Engineer: The target is a DUF7709 domain-containing protein. Its site spans helices, strands and loops, mixing hydrophobic and charged residues.

The target sequence is: MNTQNNLAAINQKILADGESLPLVQLKDGSKVQTGTVATMLRNIDLYNSGERGDIEQQLEAAIPTVAKVGLFDLFPPEEWIAGSNQGRRLVGTLAAQYLAFK

The starting minibinder is: DLLTEEITILGYRFVAREKSEGSKVFVAEEYDKNGKLLKRSEYTLKSLATPESLQKAVIIIADIGAYERYKALNQ

Computed backbone of the complex, before any changes:
Amino acid sequence: MNTQNNLAAINQKILADGESLPLVQLKDGSKVQTGTVATMLRNIDLYNSGERGDIEQQLEAAIPTVAKVGLFDLFPPEEWIAGSNQGRRLVGTLAAQYLAFK
Amino acid sequence: DLLTEEITILGYRFVAREKSEGSKVFVAEEYDKNGKLLKRSEYTLKSLATPESLQKAVIIIADIGAYERYKALNQ
Repeated sequence: MNTQNNLAAINQKILADGESLPLVQLKDGSKVQTGTVATMLRNIDLYNSGERGDIEQQLEAAIPTVAKVGLFDLFPPEEWIAGSNQGRRLVGTLAAQYLAFK
Repeated sequence: DLLTEEITILGYRFVAREKSEGSKVFVAEEYDKNGKLLKRSEYTLKSLATPESLQKAVIIIADIGAYERYKALNQ
């Protein structure tokens, strides 16, 4: 199934009425759904507020996708781990584990 | 000329421009709907900037900025 449809549905939680997050064609011809990183940031905030279980699973499930769009090329996992933000530390740890087994 | 990529998300314009020719460092600027500069930052890529890597970078920065603006407006 197309995981971008699921991401678009989740992204609706951060949008005002009538807003949409565009699908962007990269220069190599591939397409990227904007909002993928924004959705992860929302889940980090929920994790920081104390939500557990589903939020942890969603954060882990997002790692391969956000890694493919270059998030950890721009912000290496060690930067996420070094800070005091609990959800960012979790994401950085999951990213480091994911990249180590690639 | 310096490599430059931009994207508009939710009415906010994000611009990423290499700092100097052949640099790994780029400058990112965020503008509101009226063209007012809201934020300027510098970021480092893993490799020398290309049109493709800079385009990916500006998309990521735009996601971050759009979410932070949404959060600030909705407290």

Analyst: All structures and binding effects here are computed predictions, with no experimental measurement behind them.

Engineer: What would you expect from A66L, in the binder's helix?

Analyst: Stronger predicted binding, making this the best design so far. Ala66 has no steady contact, whereas leucine just reaches the target's Ile14 and Leu21, plausibly covering some hydrophobic surface. Elsewhere, binder Tyr70 gains a hydrogen bond to target Arg42, although binder Ile64 loses packing.

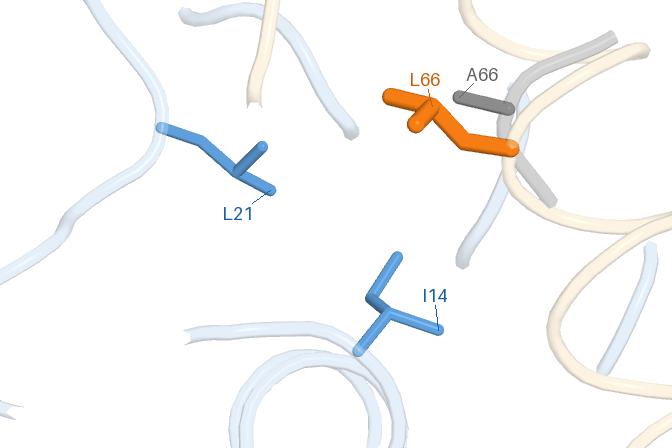
A66L beside target Ile14 and Leu21, with the old side chain gray, the new one orange and target residues blue. These views use one predicted model apiece and draw its polar contacts as dashes; only those that persist from model to model count as bonds in the text.

Engineer: Any binding penalty from Y70F, further along the helix?

Analyst: None predicted, and no bonus either, so tyrosine stays. Removing the hydroxyl costs the hydrogen bond to target Arg42, but phenylalanine lies against target Ile10, Lys13 and Ile14, which may compensate.

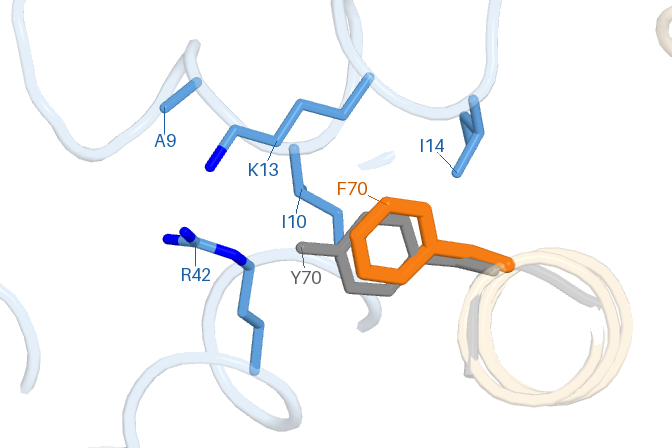
Y70F with target Ile10, Lys13, Ile14 and Arg42.

Engineer: Does L66V favour binding or disfavour it?

Analyst: Neither, the predictions suggest, and leucine remains. Valine also brushes target Ile14 and Leu21, plus Ala38, so a smaller hydrophobic residue seems sufficient.

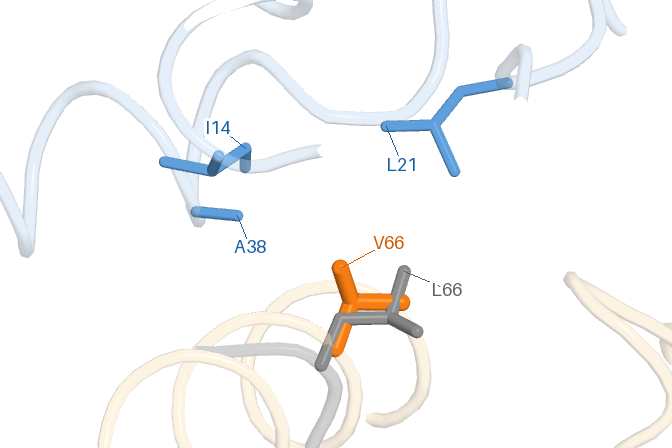
L66V with target Ile14, Leu21 and Ala38.

Engineer: Would I9V+L10Y+Y67R bind better or worse than the best design so far?

Analyst: Far worse, as modelled, so it is dropped. Shortening binder strand residue Ile9 loses target Pro22 and Thr34. In the adjoining loop, Leu10 rests against target Leu15, Glu19 and Leu21, while tyrosine only grazes Leu21 and Pro22. On the binder's helix, Arg67 trades a hydrogen bond with target Asp45 for a salt bridge and loses packing against target Arg42. No single mutation can be blamed.

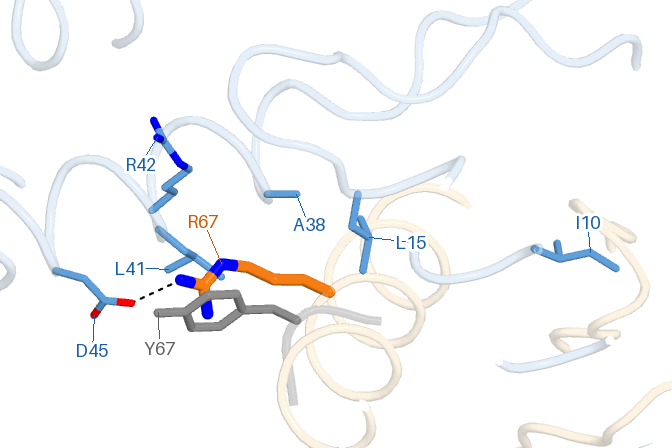
Y67R with target Ala38, Leu41, Arg42 and Asp45.

Engineer: Could Y43W+D63M+Y67K cost the binder some grip?

Analyst: Yes, the predicted grip loosens greatly, and the variant is discarded. Beforehand, binder strand residue Tyr43 touches target Phe75, binder helix residue Asp63 hydrogen-bonds to the target backbone from Gly35 through Ala38, and binder Tyr67 bonds to target Asp45. The variant cannot be placed reliably, so its contacts are unknown.

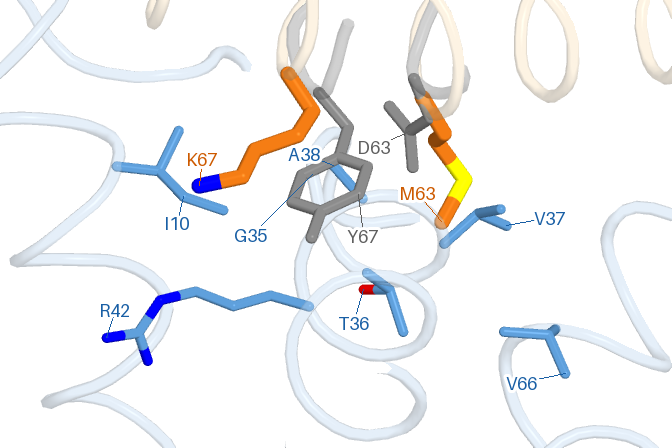
D63M and Y67K laid onto the earlier design's pose, with target Gly35 through Ala38 and Arg42.

Engineer: Any binding benefit from D63L alone?

Analyst: None. It is a large predicted liability, so aspartate stays. Leucine touches target Thr34 and Val37 but loses the backbone hydrogen bonds. A target helix begins here, and aspartate probably caps its exposed amide groups, which a hydrocarbon side chain cannot do.

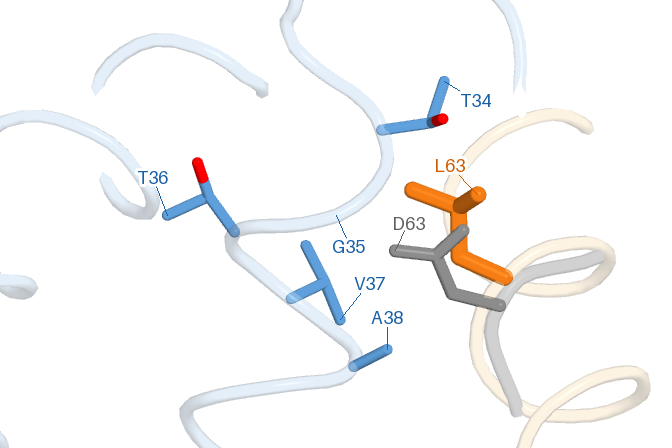
D63L with target Thr34 through Ala38.

Engineer: What would you expect from L66R?

Analyst: Expect roughly unchanged binding, so leucine is retained. Arginine settles against target Leu21, while binder Tyr70 loses target Arg42. Since leucine, valine and arginine fare alike, reaching further than alanine may matter more than the exact side chain.

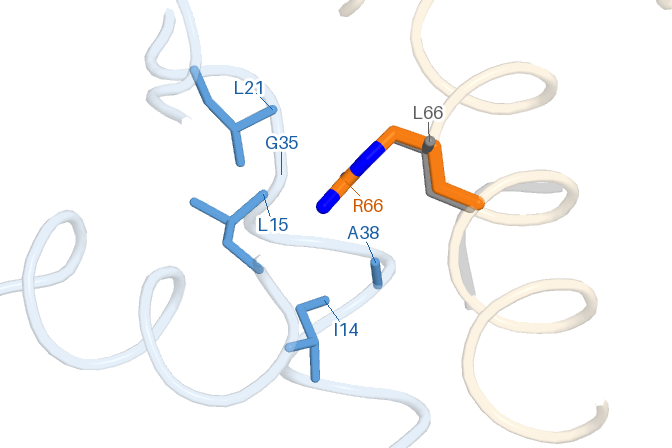
L66R with target Ile14, Leu21 and Ala38.

Engineer: Any penalty from S20N+Y43L+Y70E?

Analyst: None; it is a predicted bonus, and this becomes the best design so far. Binder Glu70 replaces tyrosine's hydrogen bond to target Arg42 with a salt bridge and touches target Ile14. Binder Leu43 keeps only faint contact with target Phe75, and binder loop position 20 has no steady contact either way. Charge pairing is a plausible cause, but it is not isolated.

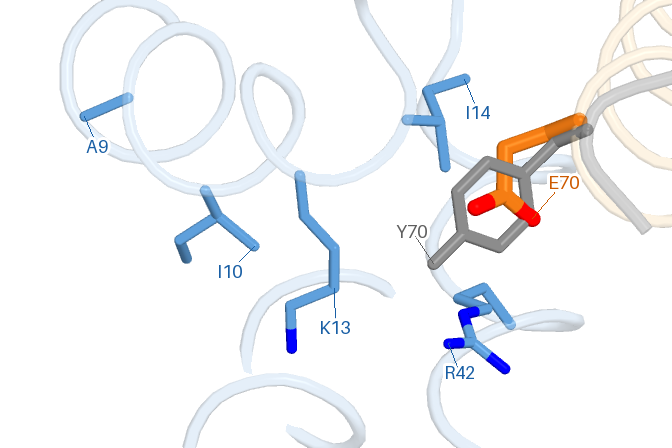
Y70E with target Lys13, Ile14 and Arg42.

Engineer: Does I59K, in the helix, favour binding or disfavour it?

Analyst: It disfavours it in the prediction, so isoleucine stays. Binder Ile59 lightly touches a hydrophobic cluster of target Val24, Leu26, Val32 and Val69. Lysine keeps only Val24, and the binder shifts, suggesting that a charge sits poorly there.

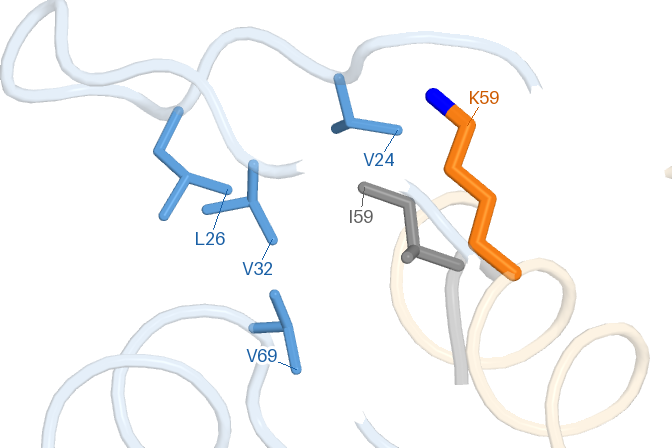
I59K with target Val24, Leu26, Val32 and Val69.

Engineer: Would D63F bind better or worse than the best design so far?

Analyst: Far worse, by prediction, and it is set aside. Phenylalanine meets target Thr34, but the backbone hydrogen bonds vanish and the binder moves. Aromatic bulk apparently cannot replace them.

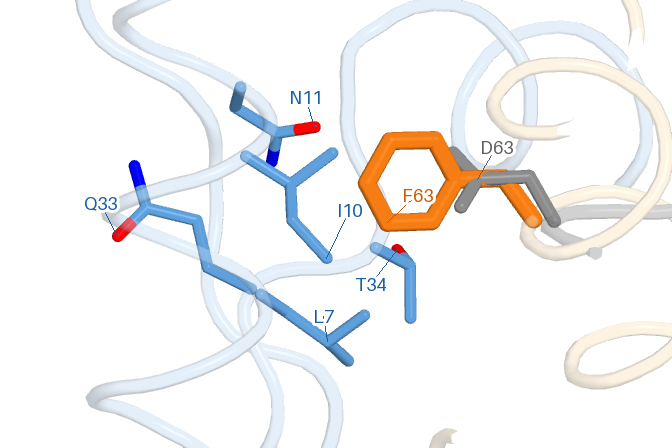
D63F with the old binder laid onto the new pose, near target Ile10, Gln33 and Thr34.

Engineer: Could Y67V+R69K, both in the helix, cost some grip?

Analyst: Yes, the modelled grip loosens sharply, so neither is kept. Valine still touches target Ala38 and Leu41, but loses tyrosine's contact with Arg42 and hydrogen bond to Asp45. Binder Lys69, though still positive, loses arginine's salt bridge to target Glu19. Reach may matter at either position.

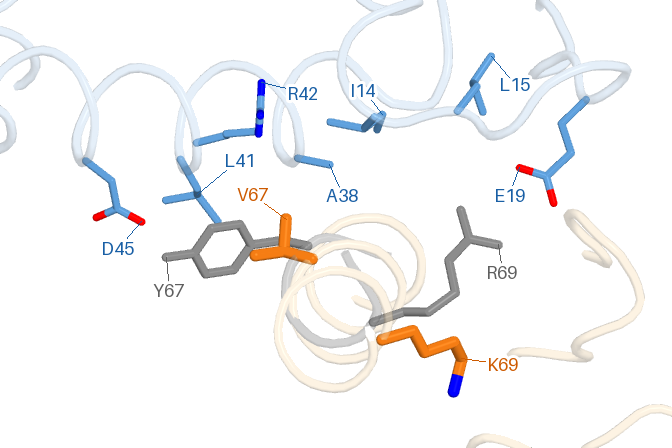
Y67V+R69K with target Glu19, Ala38, Leu41, Arg42 and Asp45.

Engineer: Any benefit from E5W+D63V?

Analyst: None; predicted binding falls steeply, and both are dropped. Tryptophan removes the salt bridge from binder strand residue Glu5 to target Lys27. Valine touches target Thr34 and Ala38 without aspartate's hydrogen bonds, and the pose changes. The earlier Asp63 replacements suggest that this loss alone could be enough.

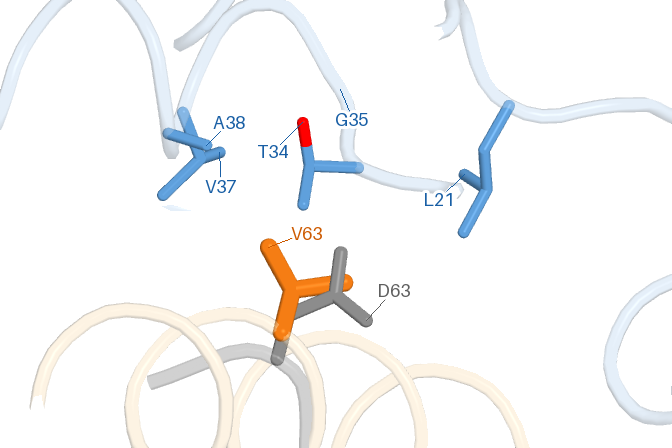
D63V with the old binder laid onto the new pose, near target Thr34, Gly35, Val37 and Ala38.

Engineer: What would you expect from I9L+L10P?

Analyst: Expect about the same binding, so neither carries forward. Binder Leu9 keeps target Pro22 and Thr34 and adds Leu21, while binder Pro10 keeps target Glu19 and adds Leu15. Binder Arg69 loses its salt bridge, perhaps offsetting the extra packing.

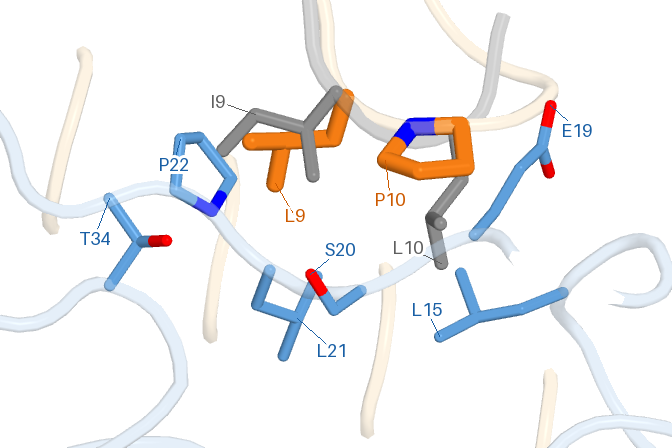
I9L+L10P with target Leu15, Glu19, Leu21, Pro22 and Thr34.

Engineer: Any penalty from Q55W+L66G+R69S?

Analyst: Yes, a large predicted penalty, so the variant is rejected. Binder helix residue Gln55 hydrogen-bonds to the backbone of target Gln25 and Lys27, whereas tryptophan merely leans on Lys27. Binder Gly66 and Ser69 lose their target contacts, and the binder repositions. Glycine may also destabilise the helix, but these effects cannot be separated.

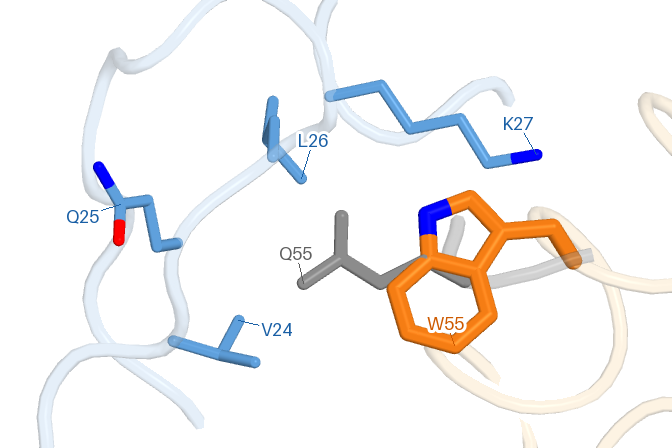
Q55W with target Val24 through Lys27.

Engineer: Does K56W favour binding or disfavour it?

Analyst: It strongly disfavours predicted binding, so lysine stays. Both side chains reach from the binder's helix to target Val69, but only lysine hydrogen-bonds to the backbone of target Lys68. That loss or the ring's bulk may contribute, though the contacts hardly explain so large a drop.

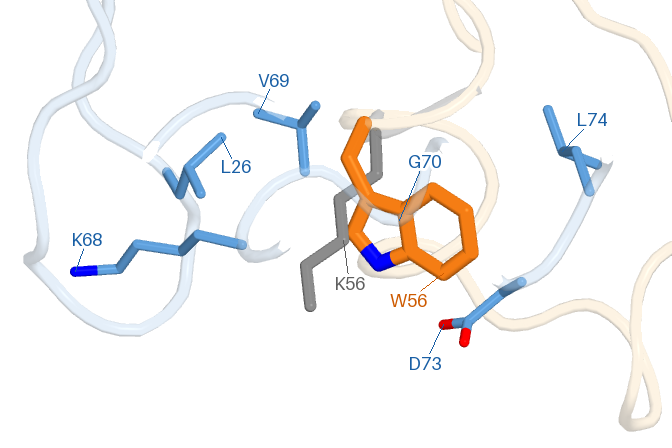
K56W with target Leu26, Lys68 and Val69.

Engineer: Would P51D+E70D bind better or worse than the best design so far?

Analyst: Better, as computed, and both carry forward. Binder Asp70 keeps the salt bridge to target Arg42 and contact with Ile14, adding packing against Arg42. Early in the binder's helix, Asp51 touches target Lys27 more lightly than proline does, while binder Glu52 gains contact there. Either mutation could be responsible.

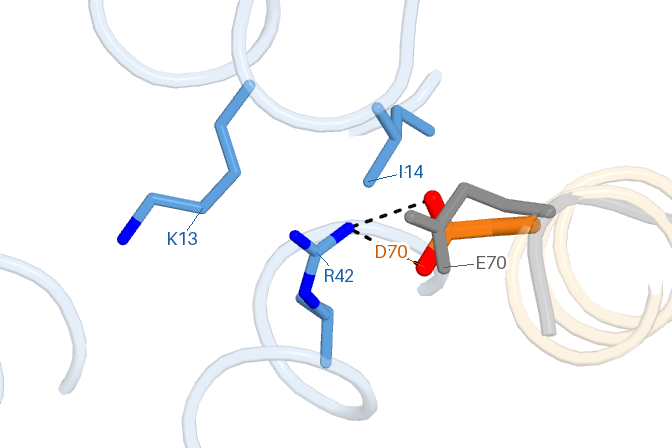
E70D with target Lys13, Ile14 and Arg42.

Engineer: Could E5Q+I9L+D70Y cost some grip?

Analyst: Yes, the predicted grip loosens, so these are not kept. Binder Gln5 loses the salt bridge to target Lys27, and binder Tyr70 exchanges the one to target Arg42 for a hydrogen bond. Binder Leu9 adds contact with target Leu21. The lost charge pairs may outweigh that gain.

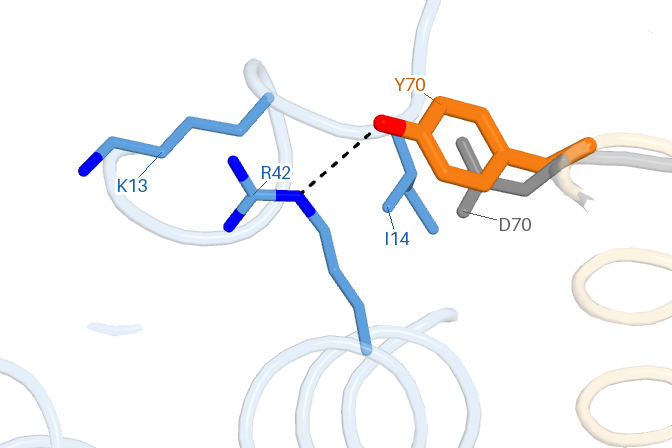
D70Y with target Lys13, Ile14 and Arg42.

Engineer: Which design is best overall?

Analyst: The one carrying S20N+Y43L+P51D+A66L+Y70D, predicted to bind far better than the start.

Its sequence is: DLLTEEITILGYRFVAREKNEGSKVFVAEEYDKNGKLLKRSELTLKSLATDESLQKAVIIIADIGLYERDKALNQ

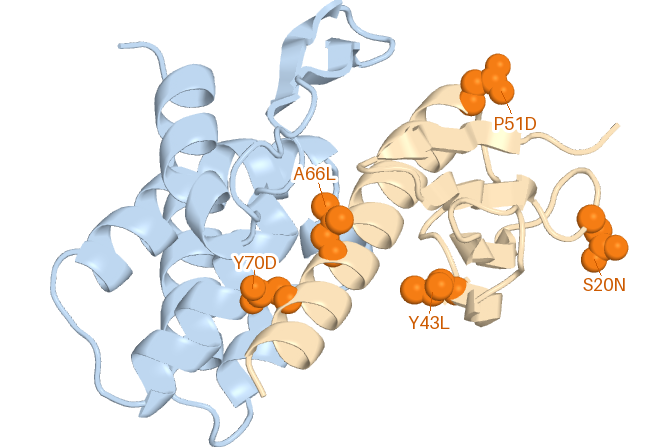
The final complex, with the target pale blue, the binder pale orange and side chains that differ from the start as orange spheres.

Engineer: What does this target want from a binder?

Analyst: The predictions favour a helix anchored by Asp63, bonding to the target backbone from Gly35 through Ala38. Around it, they favour hydrophobic Ile59 facing target Val24, Lys56 beside target Val69, and something larger than alanine at 66. Binder Ile60, never varied, covers target Val69, Leu71 and Leu74.

Combined mutations suggest, less firmly, keeping binder Gln55 for backbone hydrogen bonds and Tyr67 for target Asp45. They also point to complementary charges: an acid at 70 for target Arg42, binder Arg69 for target Glu19, and binder Glu5 for target Lys27. Binder positions 9 and 10 tolerate some nonpolar exchanges. The predictions disfavour lysine at 59, tryptophan at 56 and, most consistently, a hydrophobic replacement for Asp63.